Side-chain replacements in a minibinder against an ASCH domain-containing protein

The target is an ASCH domain-containing protein from Bacteroidales.

Target sequence: MKTYVITLSRHFLANHKRAGEETHFKEKFLLGQGLIDYDTPALAKIHTIRANYPLWEKRIKEVQEGRAVLSIRQWTGQPYRSKQVEIATLTAENGVGLQRLEFTDCRLRFPYTDSEWTTMVSLAKNDGLSLNDWVDWFGGYALSEPMAIIHFTKFRY

Starting binder: MSEERRREIRRIVKRFTRKYMRLARRYAYGKISEVEYLLGQDVLFNELKRAIRDFTPEERRAVFAGLRAQAKERIRELLAE

Folding the sequences together gives this model.
């Protein structure tokens, strides 16, 4: 059984306007899994977005077919210089899935998944970020290449 | 699909494209921020979803195919200005 790792950032990264502040991605993820209770339903992180769509397409297919699992982790300290802690292990039973994320134009940023359109507002919310924080987080990414929406739940766009 | 529905899809695509390009021009010319632009996209998208809420999956695919085609053409024109 193969294990693929997804690391959730504990803090906003150095190139973000909120660098060093807590993301609370662990709590937002657990909320989206129904493992903790919050009064604020808009906080749930139900997916993550990663570059390299072909890589994740292969990996998520293996998870959905029962040949792999997703290990959701965080660093205990400095990234790449500390141990990781597993937050959860996700399988096909959790609804793990993949959707292809593309944009019509990098400047105009009109996103669509597979064959249907969505919005940056919806992407940011489900990624566990305000729209402002999401835009700043992904501001340096090359939007000319397909990205992978990796779903932690059964939700689909 | 009926010819009547095809005409309705063309009308929806044309109307949405006009509104979207007005919003996109304001952003491209610096009249609104990126966040204001993205919020505007969300408003227009939700209006579109409401207008096609009772469409079949085939009909919805036709709407989005038309929008993608129109957006590609109109964006090319905007960038050439």
């Amino acid at each position: 059984m193969k294990t693929y790792v997804i690391t959730l950032s504990r803090h906003f990264l150095a190139n973000h306007k909120r660098a060093g502040e807590e993301t609370h991605f662990k709590e937002k993820f657990l909320l989206g899994q129904g493992l903790i209770d919050y009064d604020t339903p808009a906080l749930a992180k139900i997916h993550t977005i990663r570059a390299n769509y072909p890589l994740w397409e292969k990996r998520i297919k293996e998870v959905q077919e029962g040949r792999a699992v997703l290990s959701i982790r965080q660093w205990t300290g400095q990234p790449y210089r500390s141990k990781q802690v597993e937050i959860a292990t996700l399988t096909a039973e959790n609804g793990v899935g993949l959707q292809r994320l593309e944009f019509t134009d990098c400047r105009l940023r009109f996103p669509y998944t597979d064959s249907e359109w969505t919005t940056m507002v919806s992407l940011a919310k489900n990624d566990g970020l305000s729209l402002n924080d999401w835009v700043d987080w992904f501001g340096g990414y090359a939007l000319s290449e397909p990205m992978a929406i990796i779903h932690f739940t059964k939700f689909r766009y | 699909m009926s010819e009547e529905r095809r005409r309705e899809i063309r009308r929806i695509v044309k109307r949405f494209t006009r509104k979207y390009m007005r919003l996109a021009r304001r952003y491209a010319y610096g009249k609104i921020s990126e966040v204001e632009y993205l919020l505007g996209q969300d408003v227009l998208f939700n209006e579109l979803k409401r207008a096609i809420r009772d469409f079949t999956p085939e009909e919805r695919r036709a709407v989005f195919a038309g929008l993608r085609a129109q957006a590609k053409e109109r964006i090319r024109e905007l960038l050439a200005e």

Every structure and effect described here comes from computer prediction, with nothing measured in a lab.

Q: The first step is R60F, in the binder's helix 3. The starting design cannot be placed reliably on the target, so R60 has no clear partner. What does phenylalanine do here?

A: It is predicted to be harmful, and the starting design remains the running best. The placement is still uncertain, so no contact explains the result.

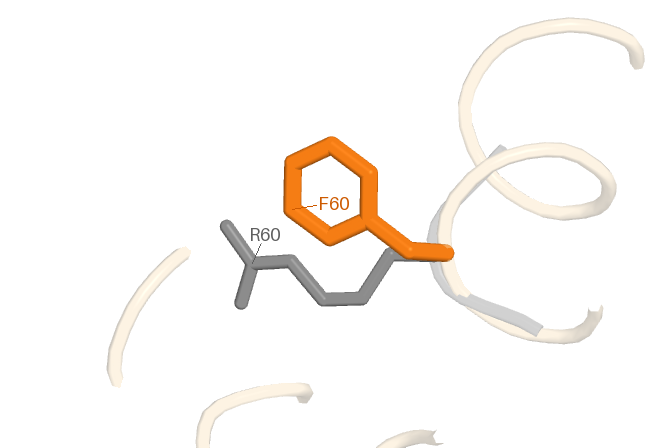
R60F, with the old binder laid onto the new pose, the old side chain gray and the new one orange; target residues, blue in close-ups, are too distant to draw. These views use one predicted model apiece and draw its polar contacts as dashes; a bond that most other predictions lack is treated as absent in the text.

Q: I75E puts an acid in place of a hydrophobic helix 3 residue that also has no clear partner. How does it fare?

A: It is expected to help greatly and becomes the running best. E75 hydrogen-bonds to target T104 and lies against T104 and L108. A polar contact may favor one docking arrangement in a way isoleucine cannot.

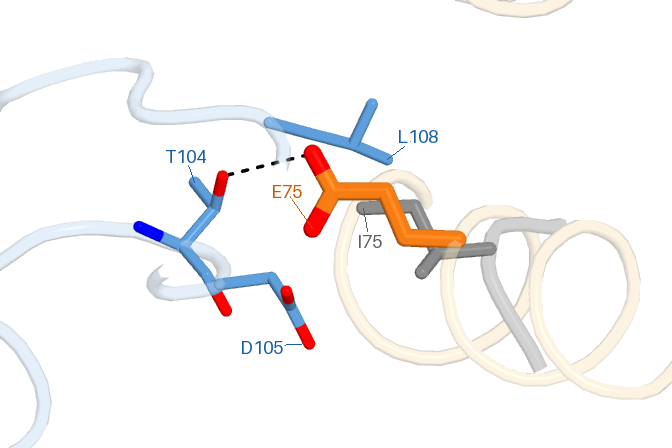
I75E, with target T104, D105 and L108.

Q: In helix 2, binder V35 only grazes target L131 and N132. What comes of V35I?

A: The replacement is predicted to be helpful and is kept. I35 packs against both residues, probably because its extra carbon bridges a small gap. Binder A24 also comes into contact with target L108.

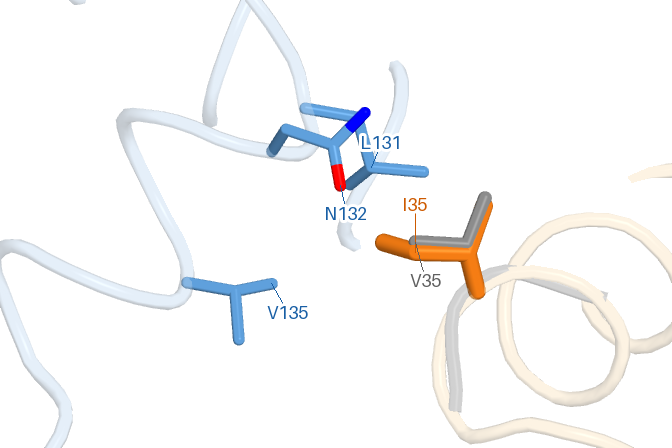
V35I, with target L131, N132 and V135.

Q: Binder R60 now forms a salt bridge with target E116. What happens with R60N?

A: This step is expected to hurt, so arginine stays. The shorter, neutral asparagine hardly reaches E116, and the lost charge pairing is the likely cost.

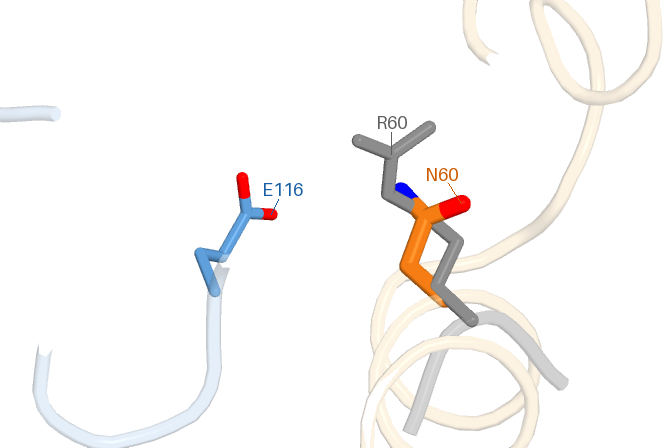
R60N, with target E116.

Q: Binder I35 rests on target L131 and N132, while E75 hydrogen-bonds to target T104 and touches L108. What does I35T/E75T do?

A: The pair is predicted to be very harmful and is dropped. T35 trades its packing for a hydrogen bond to N132, and T75 meets target D105 and L108 without bonding to T104. Binder F16 loses target F110, and binder Y27 and E34 lose target R109. The blame cannot be divided between the replacements.

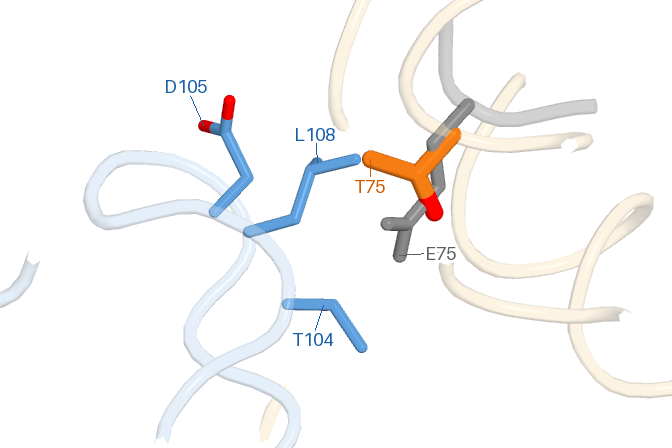
E75T, with target T104, D105 and L108.

Q: Binder F45, in helix 2, covers target F110, W117, T118 and T119. What about F45R/E75Q, which also neutralizes the acid beside target T104?

A: Together they are expected to hurt, and neither is kept. R45 holds only W117 and T119, and Q75 only target L108. Binder F16, A24 and Y27 lose contacts too. A charge on an aromatic patch, the missing acid, or both could be responsible.

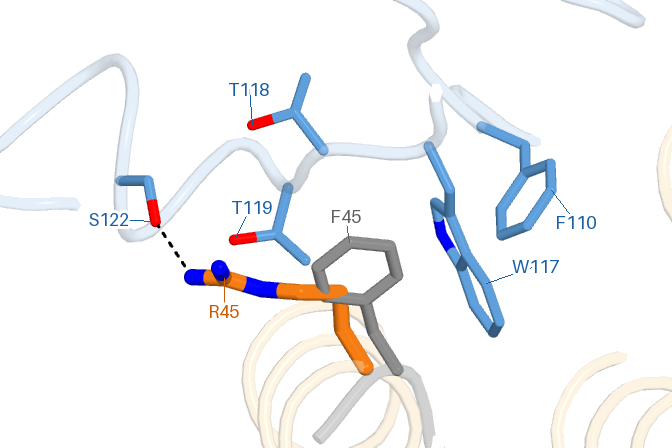
F45R, with target F110, W117, T118, T119 and S122.

Q: Binder Q41, in helix 2, hydrogen-bonds to the backbone of target L108 and leans on F110. How does Q41S fare?

A: It is expected to hurt badly, so glutamine stays. S41 merely brushes target T119, and the contacts of binder F16 with target F110, and of binder Y27 and E34 with target R109, disappear. Serine is polar too, but seems too short to reach the loop's backbone.

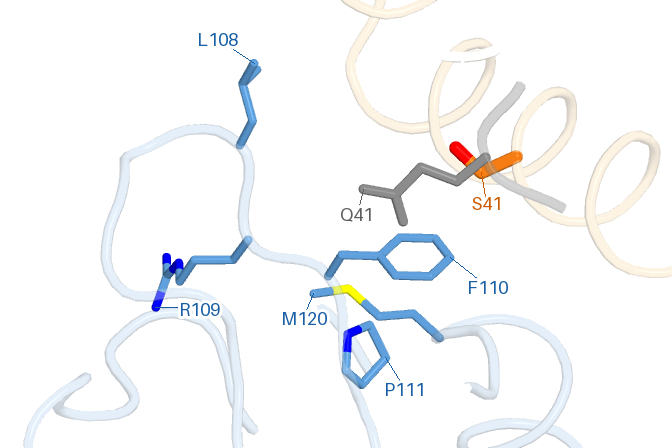
Q41S, with target L108, R109, F110, P111 and M120.

Q: E75M puts a flexible, nonpolar side chain where glutamate meets target T104 and L108. What follows?

A: The replacement is predicted to be very harmful, and E75 remains. Methionine keeps L108 but loses T104. Although binder Y20 gains target W117, binder Y27 and Q41 lose their hydrogen bonds and F16 its packing. Hydrophobic contact alone at position 75 apparently cannot hold the same arrangement.

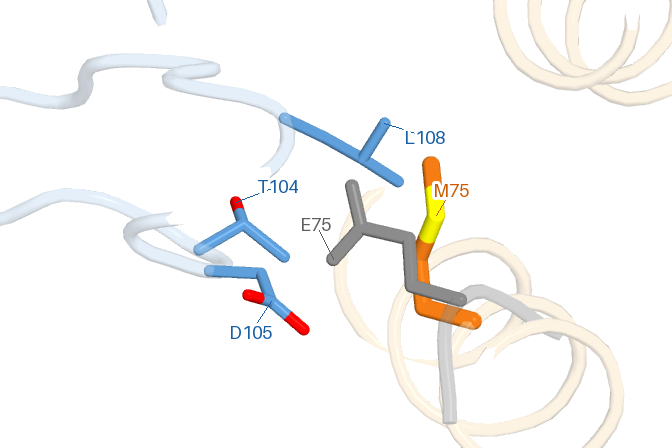
E75M, with target T104, D105 and L108.

Q: Binder Y37, in helix 2, lies against target L108 and hydrogen-bonds to its backbone. What is the effect of Y37G?

A: It is expected to help and joins the running best. Glycine scarcely touches L108, but helix 1 takes over: binder Y20 bonds to that backbone, L23 packs against L108, and Y27 against target R107. Binder A24 gives up L108, and binder Y27 and E34 give up target R109. Removing the ring may let the target loop settle against helix 1.

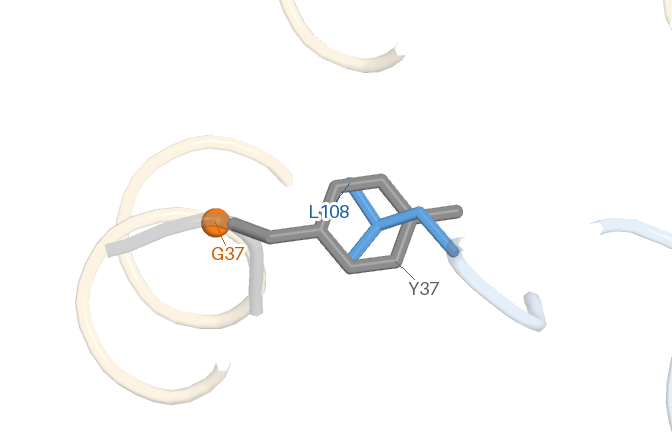
Y37G, with target L108.

Q: Binder A28, in helix 1, touches target R107, and binder F45 still covers target F110, W117, T118 and T119. What comes of A28V/F45V?

A: The pair is predicted to be helpful, and both are carried forward. Each valine keeps its predecessor's partners. Binder F16 gains W117 and binder K49 bonds to the W117 backbone, while Y20 loses its bond to target L108. A smaller residue at 45 may let W117 sit closer, though neither replacement is tested alone.

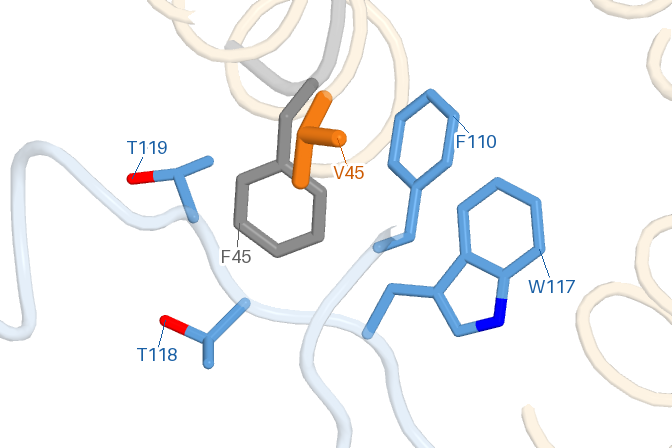
F45V, with target F110, W117, T118 and T119.

Q: In helix 3, binder F64 lies along target S115, E116 and W117. What does the larger ring of F64W do?

A: Little change is predicted, and the running best stands. W64 touches E116 and W117 but not S115, and binder F16 loses target F110 and W117. The added bulk seems to find nothing more to hold.

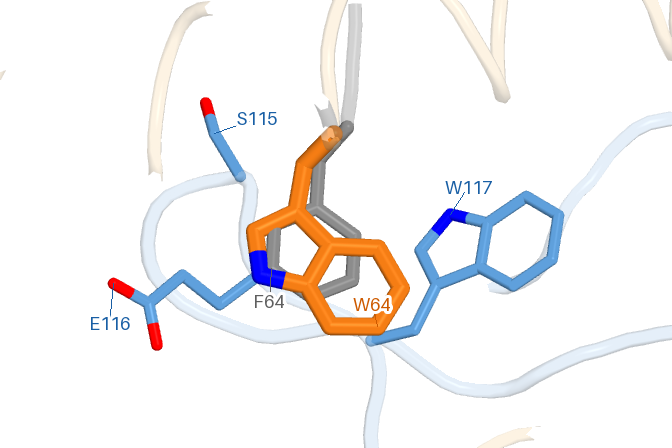
F64W, with target S115, E116 and W117.

Q: Binder E75 now sits against target C106 and R107, bonding to the R107 backbone. How does F64L/E75H fare, changing both this residue and the ring beside target S115 to W117?

A: The combination is expected to hurt and is set aside. L64 meets target Y112, S115 and W117, while H75 meets target D105, C106 and R107 without the backbone bond. Contacts elsewhere are both gained and lost. Losing the acid is a plausible cause, given E75M, but leucine may contribute.

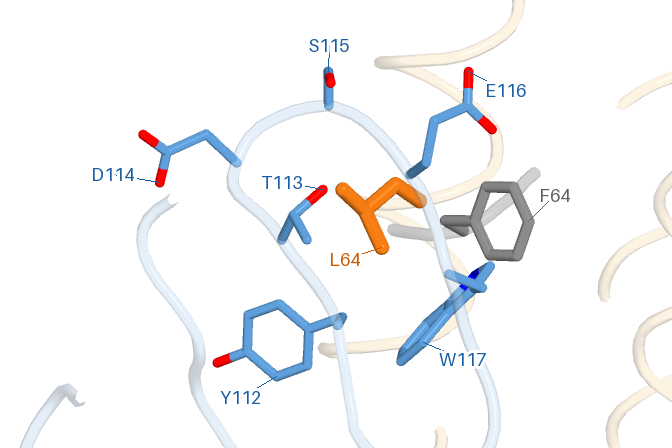
F64L, with the target stretch from Y112 to W117.

Q: F64Y adds a hydroxyl to that same ring beside target S115, E116 and W117. What is its effect?

A: It is predicted to be harmless but no better, so F64 stays. Tyrosine keeps the packing and hydrogen-bonds to E116. Binder Y20 bonds to the backbone of target R107 and L108, while binder Y27 leaves R107. The new bonds may only repay the cost of displacing water.

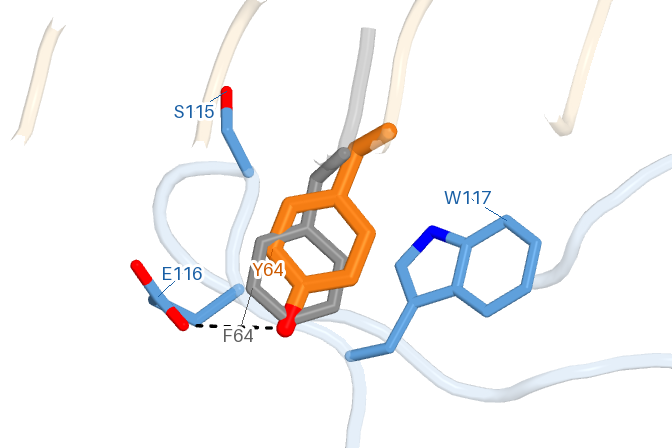
F64Y, with target S115, E116 and W117.

Q: Binder A71, in helix 3, is just within reach of target C106 and W117. What happens with A71L?

A: It is expected neither to help nor to hurt, and is not kept. Leucine packs against target C106, F110 and W117, and binder Y20 gains backbone bonds to target R107 and L108. The contacts do not explain the lack of benefit.

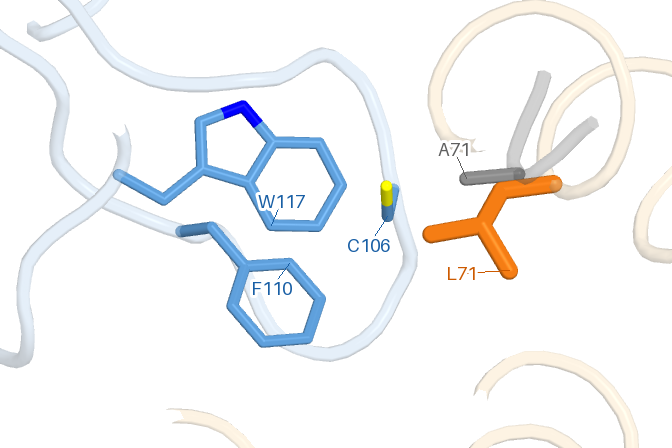
A71L, with target C106, F110 and W117.

Q: E75D shortens the acid that touches target C106 and R107. How does the design respond?

A: The replacement is predicted to be harmless, with the running best unchanged. Aspartate makes the same contacts, including the R107 backbone bond, which suggests that the acidic group matters more than its exact reach.

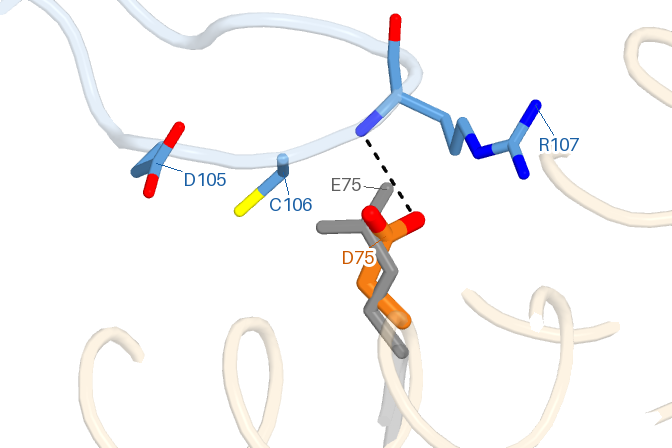
E75D, with target D105, C106 and R107.

Q: Binder D42, in helix 2, hydrogen-bonds to target T119 and touches V121. What does reversing its charge with D42R do?

A: The predicted effect is about neutral, and D42 stays. Arginine keeps only V121, and binder F16 loses target F110 and W117. The bond to T119 appears dispensable.

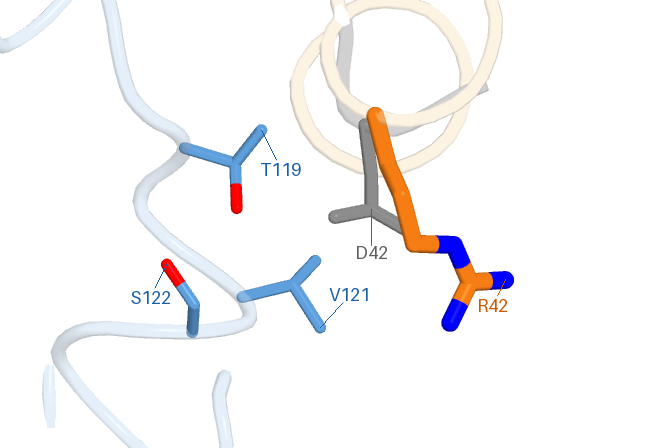
D42R, with target T119, V121 and S122.

Q: In helix 3, binder R68 rests on target Y112. What comes of R68A?

A: This step is expected to make little difference and is not carried forward. Alanine leaves Y112 and only skims target W117, and binder F16 again loses its contacts. The packing on Y112 probably contributes little.

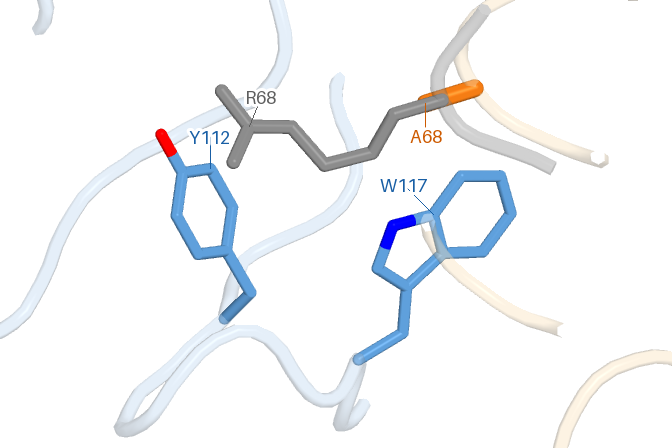
R68A, with target Y112 and W117.

Q: Binder K49, in helix 2, hydrogen-bonds to the backbone of target W117. How does K49Y fare?

A: Tyrosine is predicted to be harmless without improving matters, so lysine remains. Y49 keeps that bond and adds one to target E116. Binder R68 gains target S115, while binder Y27 and V45 lose target R107 and T118 respectively. The gains and losses may cancel.

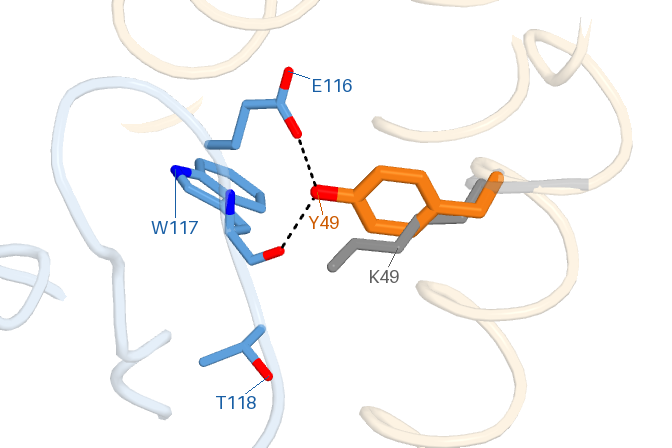
K49Y, with target E116, W117 and T118.

Q: Binder E34, near the start of helix 2, makes only glancing contact with target V135. What does E34K do?

A: It is expected to hurt, and glutamate stays. K34 finds no stable partner, and binder F16 loses target F110 and W117. Neutral steps share that loss, so the contacts are a poor explanation. Repulsion from target R107 or R109 is one possibility.

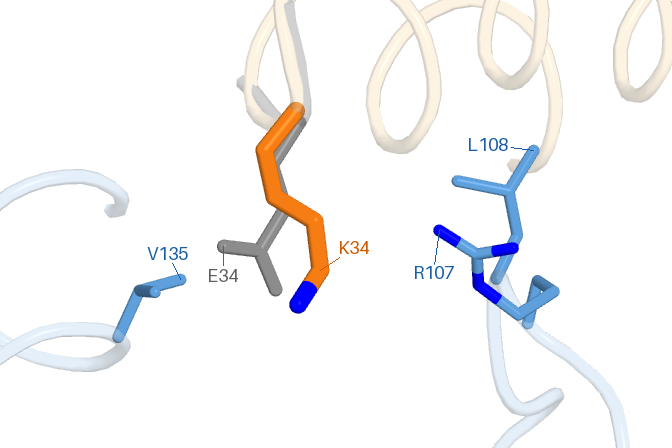
E34K, with target R107, L108 and V135.

Q: Which design is best overall?

A: It carries A28V/V35I/Y37G/F45V/I75E, which together are expected to help greatly relative to the start, and its interface is confidently modelled.

Final binder: MSEERRREIRRIVKRFTRKYMRLARRYVYGKISEIEGLLGQDVLVNELKRAIRDFTPEERRAVFAGLRAQAKERERELLAE

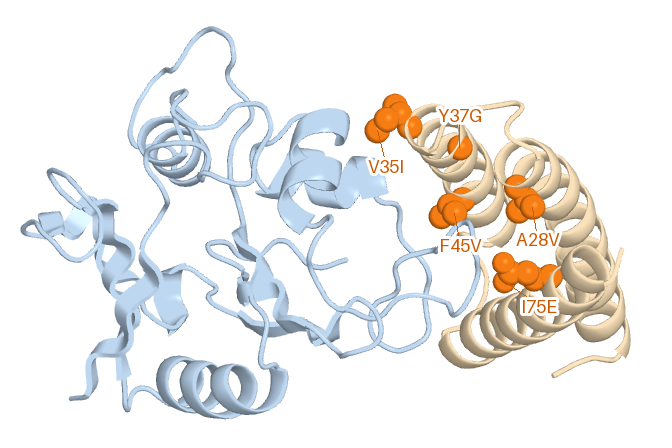
The final complex, with the target pale blue, the binder pale orange and the side chains that differ from the start as orange spheres.

Q: What does this target want from a binder?

A: The predictions favor well-placed polar side chains along its loops: an acid at binder position 75 by target C106 and R107, glutamine at 41 to reach the backbone (of target R109 and M120 in the final model), and arginine at 60 to pair with target E116.

They also favor moderately sized hydrophobic residues, with isoleucine at 35 against the target helix bearing L131, and valines at 28 and 45, tested only together, against target R107 and the F110/W117 patch. Glycine is preferred to tyrosine at 37, apparently making room for target L108. Phenylalanine, tyrosine and tryptophan serve about equally at 64, and positions 42, 49, 68 and 71 tolerate the replacements tried.

The predictions argue against removing the acid at 75, cutting back the polar side chains at 41 and 60, or placing lysine at 34.